A phenylalanine stands where a loop turns into a helix, offering a flat, greasy ring to anything that approaches. It belongs to our target, a bacterial acyl-CoA-binding protein (ACBP), and our binder is a nanobody.

Here is the target: MVTDQEFQQAVSQSQQLSKRPSNEELLKLYALYKQATEGDVKGERPGGFDFKAMAKYGAWEEQKGKSAEQAKQEYVALVSGLQQRLG

And here is the starting nanobody: QVQLQESGGGLVQAGGSLRLSCAASGSVSDLLGMGWYRQAPGKEREQVAGIRRSGITYYADSVKGRFTISRDNDTVYLQMNSLKPEDTAVYYCAAVAIEWTPSGDFREYWGQGTQVTVSS

The predicted pose of the binder on its target:
């Protein structure tokens, strides 16, 4: 279980890596952040007409069902792994 | 960051063909996908076709079977066949990247547009 302060520290640390994470990793960080702060994905699945909306919805949808606590724990773990690999 | 340059617009008779090109430069590895939008006078801008980095494509119903989107490296093409007067519009190239932020902001990039005019 992570505290809210540990979660917010990980959020800050994710922006201080020496190298840019991959697009997949950035989408996962986004998705876990949304799940942790807003819960399950909301609204209708967008069509193919808006790549931004579709990428956001699809990434967030993959985290559906996780509690805020679970999502925060996974976020912190993901950032920790990125720090080891990307510094 | 990313710059988009369109070319290939012009005047064509109904039933004719045009091929639009959009060259992307800059941080192109950050792009999730590229596509084409169009805006006719007095209408809202609408998506025409898109292609993801994975190669997955999308087409508006109004252009299916007539338009083909493709990508060669950092250049995206729109082959427009069997053109109709209602295809007359300014065509814009667009691209989307994910930003390196905790909220996962996304950035859209747009070209200047290229005029396509289809005469009857």
């Amino acid at each position: 279980m992570v505290t809210d302060q540990e979660f917010q520290q990980a959020v800050s640390q994710s922006q201080q890596l020496s190298k840019r994470p991959s697009n997949e990793e950035l989408l996962k960080l986004y998705a876990l952040y949304k799940q942790a702060t807003e819960g399950d994905v909301k609204g209708e699945r967008p069509g193919g007409f808006d790549f931004k909306a579709m990428a956001k919805y699809g990434a967030w949808e993959e985290q559906k069902g996780k509690s805020a606590e679970q999502a925060k724990q996974e976020y912190v773990a993901l950032v920790s792994g990125l720090q080891q690999r990307l510094g | 960051q990313v710059q988009l340059q369109e070319s290939g617009g012009g005047l064509v008779q109904a039933g004719g063909s045009l091929r639009l090109s959009c060259a992307a430069s800059g941080s192109v590895s950050d792009l999730l996908g590229m596509g084409w939008y169009r805006q006719a006078p007095g209408k809202e801008r609408e998506q025409v076709a898109g292609i993801r980095r994975s190669g997955i494509t999308y087409y508006a119903d109004s252009v299916k079977g007539r338009f083909t989107i493709s990508r060669d490296n950092d250049t995206v093409y729109l082959q427009m066949n069997s053109l109709k007067p209602e295809d007359t519009a300014v065509y814009y190239c667009a691209a989307v990247a994910i930003e390196w932020t905790p909220s996962g902001d996304f950035r859209e990039y747009w070209g200047q547009g290229t005029q396509v005019t289809v005469s009857s």

Every structure and every verdict on binding that follows comes from computation, with no experiment behind it. Residues are numbered sequentially along each chain, rather than by an antibody scheme.

That phenylalanine is the target's Phe51. At the outset, the binder's CDR3 loop reaches from there across the target's Leu26 and Leu27 to Val11 and Gln15, while CDR1 lies by the target's Arg20 and Asn23. Each candidate carries one or more substitutions in the baseline, our best design so far, and replaces it only if predicted to bind better.

## Candidate 1: I98L

Introduced into the binder, I98L lowers the predicted affinity. Ile98, in CDR3, rests against the target's Leu26 and Leu27 and hydrogen-bonds through its backbone to Arg20. With leucine, the complex cannot be modelled reliably. The two side chains are the same size but branch differently, so we may suspect that shape matters here.

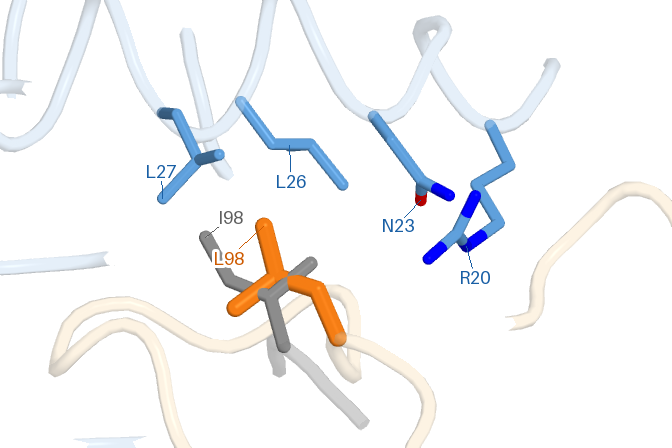
I98L beside the target's Arg20, Asn23, Leu26 and Leu27, with the old side chain gray, the new one orange and target residues blue. Here and below, any dashes link polar atoms that lie close in one sampled model; a bond that most other predictions lack is treated as absent in the text.

## Candidate 2: G50P and F106W

With G50P and F106W in place, the binder is predicted to roughly match the baseline. In CDR2, Gly50 only grazes the target's Phe51, whereas proline meets both Phe49 and Phe51. In CDR3, tryptophan covers the same target residues as Phe106: Leu27, Lys52, Ala55 and Lys56. The binder's Glu108 gains a salt bridge to Lys52, but its Gln47 loses a hydrogen bond to the target's Asp50 backbone. Perhaps these cancel; we keep neither substitution.

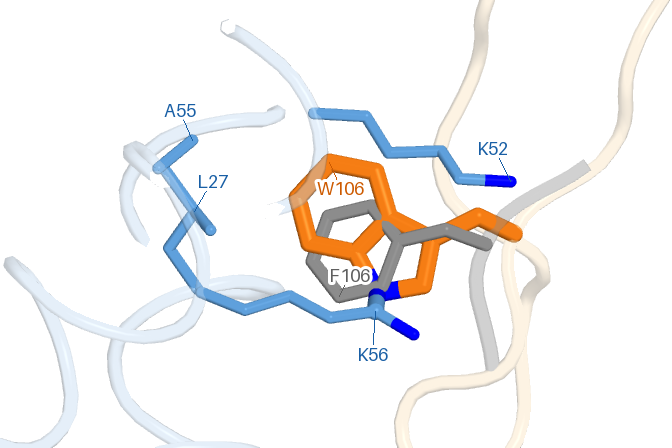
F106W with the target's Leu27, Lys52, Ala55 and Lys56.

## Candidate 3: D30S and P102V

Should D30S and P102V be adopted, the target is expected to be held more tightly. In CDR1, serine gives up Asp30's salt bridge to the target's Arg20. In CDR3, valine keeps Pro102's contacts with the target's Val11 and Gln15 and adds Tyr33, while the binder's Thr101 gains a backbone hydrogen bond to Gln15. Removing proline's rigid ring may let the loop settle, though we cannot divide the credit. Both substitutions enter the baseline.

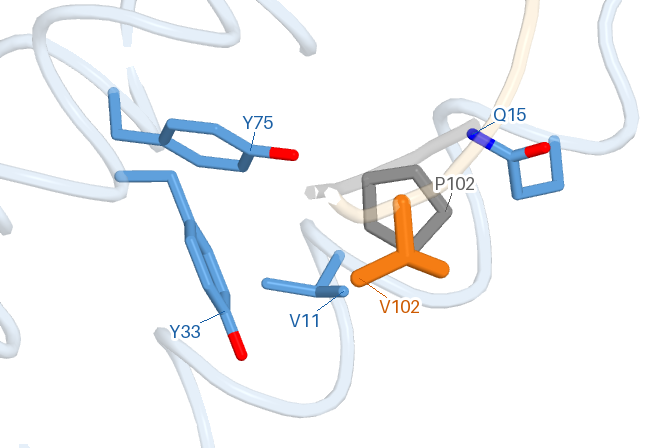
P102V with the target's Val11, Gln15, Tyr33 and Tyr75.

## Candidate 4: G50L, F106Y and E108Q

The predicted affinity conferred by G50L, F106Y and E108Q trails far behind that of the baseline. Leucine adds bulk near the target's Phe51, tyrosine brings a hydroxyl toward its Leu27 and Tyr30, and glutamine removes a charge near its Asp50 and Lys52. No dependable binding arrangement emerges, so we cannot assign blame.

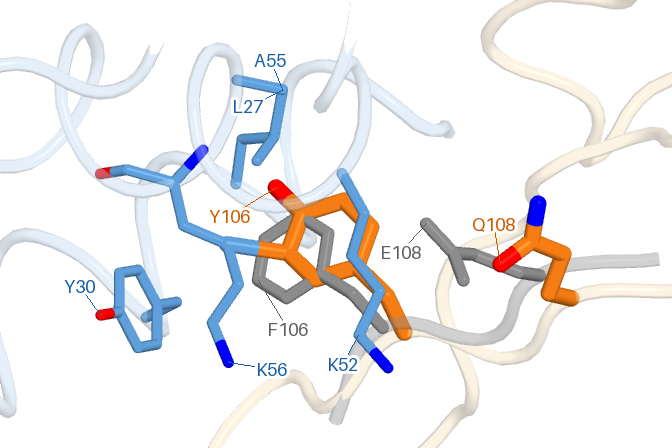
F106Y and E108Q with the target's Leu27, Tyr30, Lys52, Ala55 and Lys56.

## Candidate 5: V96F

The V96F variant, modelled with the target, appears to be a weaker binder. At this CDR3 position, both side chains touch the target's Phe51 and Lys52. The binder's Glu108 gains a salt bridge to Lys52, but its Ser29, Tyr37 and Thr101 lose hydrogen bonds to the target's Asn23, Phe49 and Gln15, respectively. In this setting, the larger ring may nudge the binder out of position.

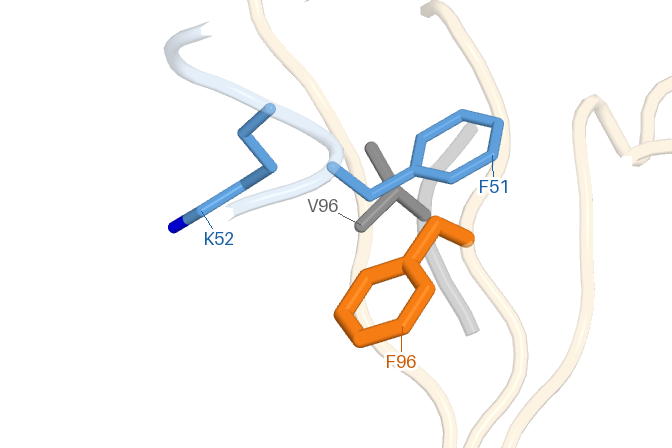
V96F with the target's Phe51 and Lys52.

## Candidate 6: I98L

We evaluate I98L on the current baseline, and the result is a looser predicted binder. This time we have contacts to inspect. Leucine keeps the target's Arg20, Leu26 and Leu27 but loses Asn23, which isoleucine now reaches. The binder's Arg52 gains contact with the target's Phe51, apparently without compensating. Isoleucine's branch near the backbone probably fits better.

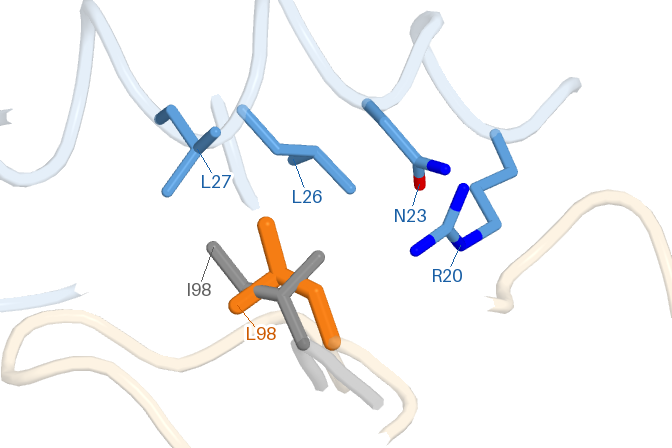
I98L with the target's Arg20, Asn23, Leu26 and Leu27.

## Candidate 7: I98V, V102P and G104D

Introduced together into CDR3, I98V, V102P and G104D severely compromise the predicted affinity. Valine shortens the side chain facing the target's Leu26 and Leu27, proline returns beside its Val11 and Gln15, and aspartate replaces a flexible glycine near its Tyr30. Any of these could disturb the loop, and the modelled complex is too uncertain to say which.

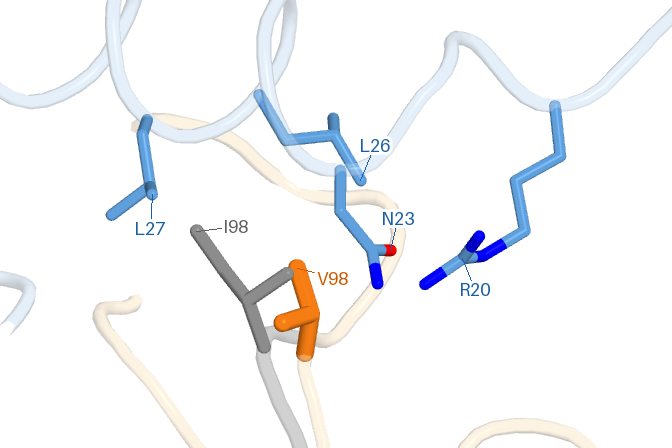
I98V with the target's Arg20, Asn23, Leu26 and Leu27.

## Candidate 8: L31I, F106I and E108K

With L31I, F106I and E108K in place, the binder is predicted to fall far short of the baseline. Leu31, in CDR1, hydrogen-bonds through its backbone to the target's Asn23. Isoleucine at 106 removes a broad aromatic ring, and lysine at 108 could attract the target's Asp50 but repel its Lys52. Again, there is no trustworthy structure to separate these effects.

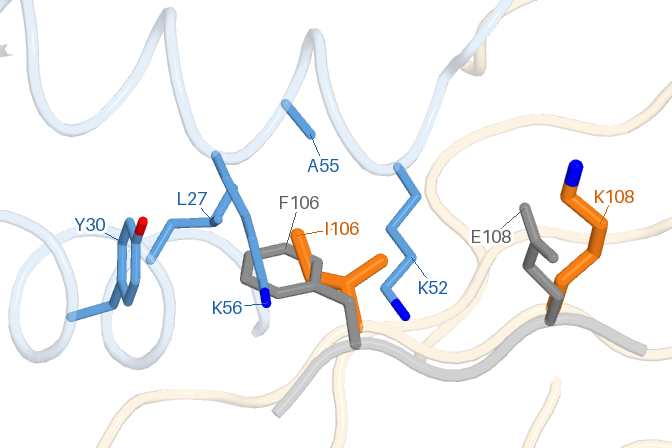
F106I and E108K with the target's Leu27, Tyr30, Lys52, Ala55 and Lys56.

## Candidate 9: G33I

Should G33I be adopted, we expect the target to be held more tightly. Gly33, in CDR1, makes no lasting contact, whereas isoleucine leans against the target's Phe51. The binder's Tyr37 shifts its hydrogen bond from the backbone of Phe49 to that of Phe51, and its Tyr58 leaves Phe51. Filling space beside that ring with a hydrophobic side chain is the likely benefit. G33I joins the baseline.

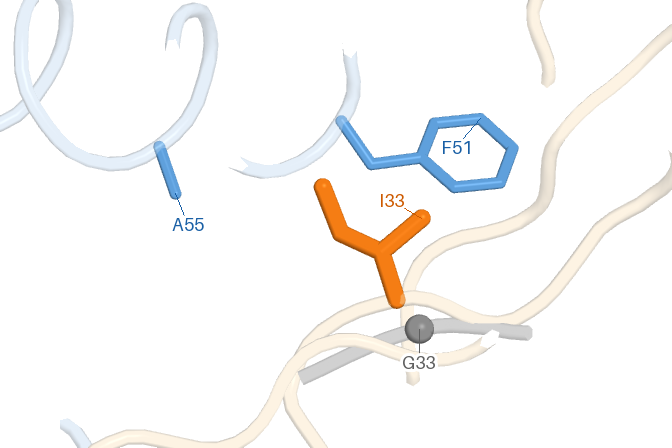
G33I with the target's Phe51 and Ala55.

## Candidate 10: R53S

The computed affinity conferred by R53S exceeds that of the baseline. Arg53, in CDR2, merely brushes the target's Asn23, while serine hydrogen-bonds to its Glu24. Now watch the binder's neighbouring residues: Arg52 forms a salt bridge to Glu24, and Ser54 adds a backbone hydrogen bond. The small side chain seems to let the whole loop close around this carboxylate. We carry R53S forward.

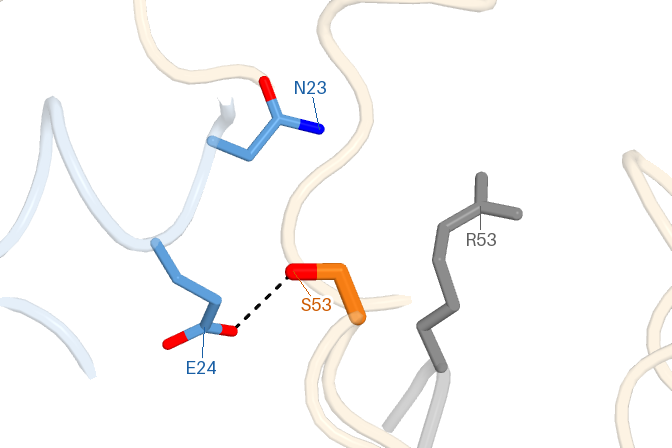
R53S with the target's Asn23 and Glu24.

## Candidate 11: S29D, L32M and Y58W

The variant with S29D, L32M and Y58W seems, in the model, to bind about as well as the baseline. In CDR1, aspartate preserves Ser29's backbone hydrogen bond to the target's Asn23, and methionine preserves Leu32's contacts with Asn23 and Leu27. In CDR2, tryptophan reaches the target's Phe51 and Met54, where Tyr58 has no stable partner. The extra contact brings no evident net gain, so the baseline stands.

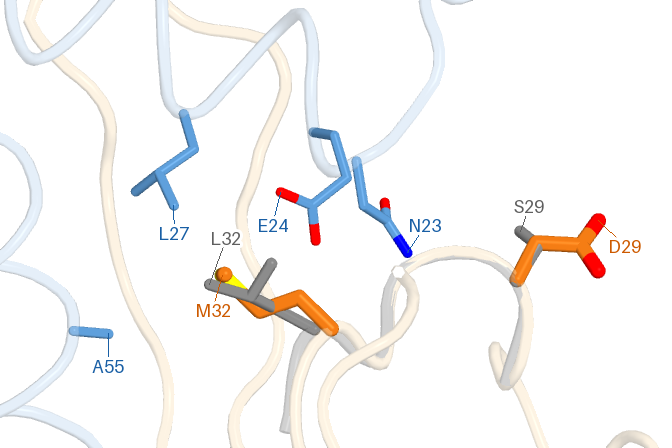
L32M and S29D with the target's Asn23, Glu24, Leu27 and Ala55.

## Candidate 12: R52L, I98L and V102P

Here we evaluate R52L, I98L and V102P, and the predicted binder is much looser than the baseline. Leucine at 52 cannot form arginine's salt bridge to the target's Glu24, and the binder's Ser53 and Ser54 let go of it too. Leu98 misses the target's Asn23, and Pro102 loses its Val11 and Tyr33. The damage is probably shared among these sites.

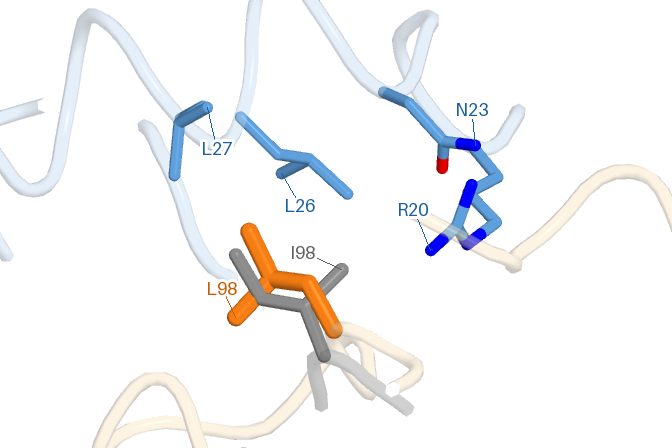
I98L with the target's Arg20, Asn23, Leu26 and Leu27.

## Candidate 13: V96F

Introduced into the present baseline, V96F leaves the predicted affinity about the same. Phenylalanine keeps the target's Lys52 but loses Phe51. The binder's Gln47 gains hydrogen bonds to the target's backbone around Phe51, while its Tyr37 loses one. Notice that a substitution unfavorable earlier is neutral here, which suggests that its surroundings matter. We retain valine.

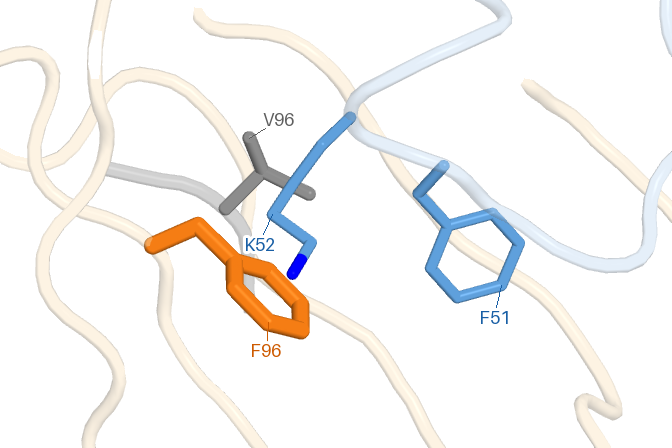
V96F with the target's Phe51 and Lys52.

## Candidate 14: W100L

With W100L in place, the binder underperforms the baseline in the prediction. Trp100, in CDR3, hydrogen-bonds to the target's Ser14 backbone and nestles among Gln15, Leu17, Lys19, Arg20, Pro21 and Leu26. Leucine holds none of these steadily. The binder's Thr101 finds new contacts, but its Val102 leaves the target's Val11 and Gln15. Tryptophan's broad ring and hydrogen-bond donor appear to anchor the loop.

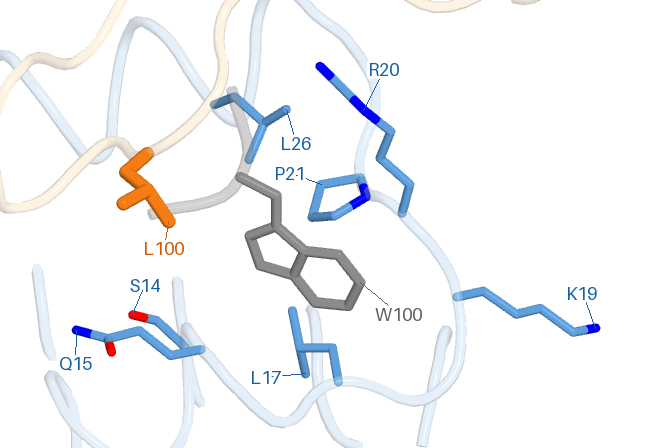
W100L with the target's Ser14, Gln15, Leu17, Lys19, Arg20, Pro21 and Leu26.

## Candidate 15: R52W, V102L and F106I

Should R52W, V102L and F106I be adopted, the predicted hold on the target weakens. Trp52 finds the target's Met54, but CDR2's bonds to Glu24 disappear. Leu102 keeps only the target's Gln15, and Ile106 gains its Ala55 while losing Leu27 and Lys52. None is tested alone here, though once more the Glu24 network vanishes along with the arginine.

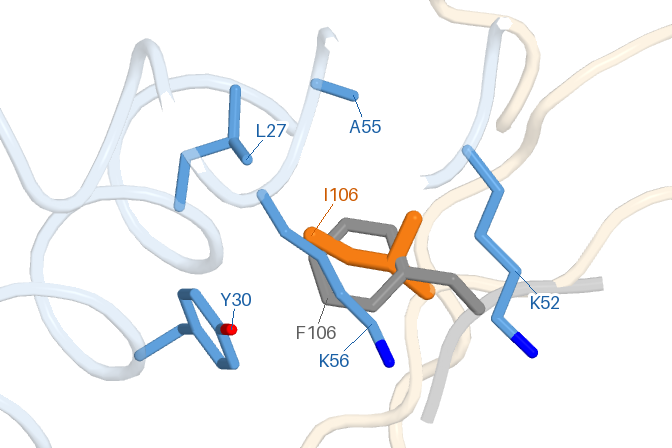
F106I with the target's Leu27, Tyr30, Lys52, Ala55 and Lys56.

## Candidate 16: S53N and E108Y

The affinity computed for S53N with E108Y falls far below that of the baseline. Tyr108 looks attractive: it replaces Glu108's repulsion from the target's Asp50 with a hydrogen bond, and touches Phe51 and Lys52. But Asn53 loses serine's bond to the target's Glu24, and the binder's Arg52 and Ser54 lose theirs. That collapse plausibly outweighs any local gain.

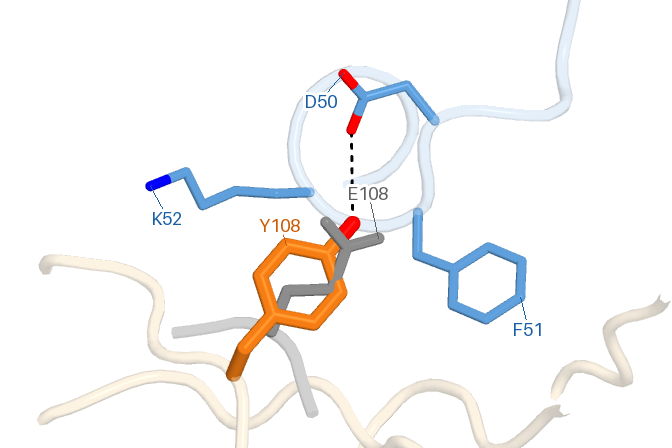
E108Y with the target's Asp50, Phe51 and Lys52.

## Candidate 17: V96F, S103D and E108D

The variant with V96F, S103D and E108D, all in CDR3, is modelled as a stronger binder. Phe96 touches the target's Phe51 and Lys52, as valine does. Where Ser103 only skims the target's Tyr30, Asp103 and the neighbouring Gly104 hydrogen-bond through their backbones to its Lys56. The shorter Asp108 escapes the repulsion from Asp50 and forms a salt bridge with Lys52. Since V96F alone brings no predicted gain, the aspartates or the combination probably matter. All three enter the baseline.

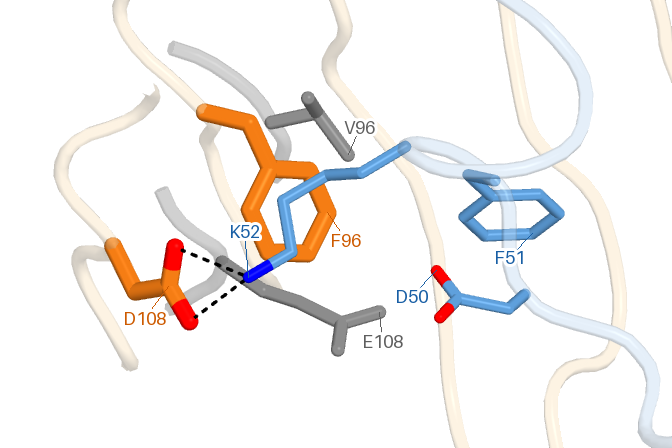
V96F and E108D with the target's Asp50, Phe51 and Lys52.

## Candidate 18: F96L

When we evaluate F96L, the result is a looser predicted binder than the baseline. Leucine still touches the target's Phe51 and Lys52, but the binder's Asp103 and Gly104 lose their bonds to Lys56. Asp103 instead pairs with the target's Lys34, uncomfortably near its Glu38. With these aspartates present, the phenyl ring may help position the loop.

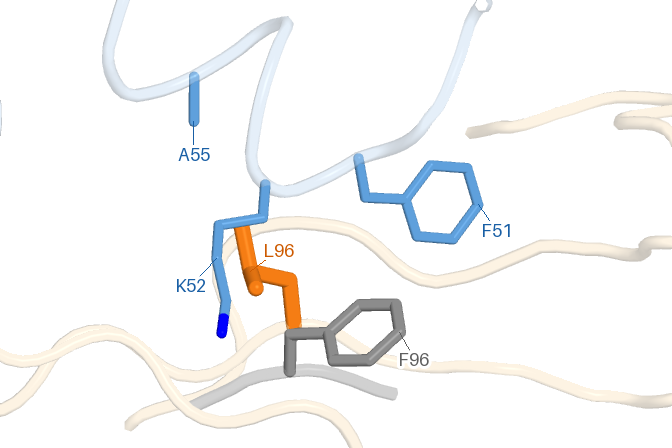
F96L with the target's Phe51, Lys52 and Ala55.

## Candidate 19: W100Y

Introduced into the binder, W100Y reduces the predicted affinity. Tyrosine keeps the hydrogen bond to the target's Ser14 backbone and adds one to that of Leu17, but no longer lies against Leu17 or Lys19. As with leucine, a smaller side chain seems to fill this pocket less well, even with added hydrogen bonding.

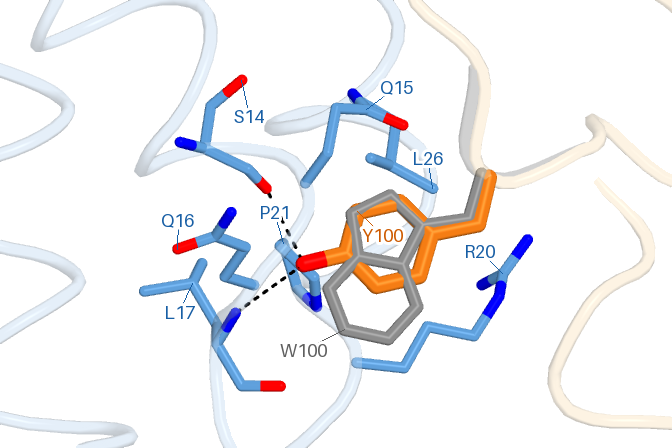
W100Y with the target's Ser14, Gln15, Gln16, Leu17, Arg20, Pro21 and Leu26.

## What this target wants

Our best design is candidate 17, carrying D30S, G33I, R53S, V96F, P102V, S103D and E108D. Its interface is modelled with confidence, and it is predicted to bind far better than the start.

Here is its sequence: QVQLQESGGGLVQAGGSLRLSCAASGSVSSLLIMGWYRQAPGKEREQVAGIRSSGITYYADSVKGRFTISRDNDTVYLQMNSLKPEDTAVYYCAAFAIEWTVDGDFRDYWGQGTQVTVSS

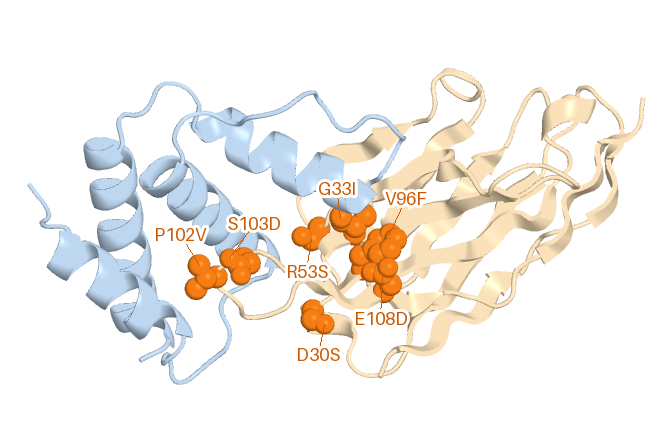
The whole final complex, with the target pale blue, the binder pale orange and side chains that differ from the start as orange spheres.

The predictions favor a CDR3 with tryptophan at 100, filling the pocket by the target's Ser14 and Pro21, and isoleucine at 98, against its Leu26 and Leu27. Valine at 102 accompanies the better designs, and an aromatic ring stays at 106.

Around the target's Phe51, they favor hydrophobic cover from the binder's Ile33. Phenylalanine at 96 is favored in the company of Asp103 and Asp108, which engage the target's Lys56 and Lys52. At the target's Glu24, they favor a polar clasp: arginine at binder position 52, a small serine at 53 and the backbone of Ser54.

They discourage shrinking Trp100, swapping Ile98 for leucine, and combinations that break the Glu24 network. Above all, they suggest judging a substitution by the whole interface, because a new contact in one place can come with larger losses elsewhere.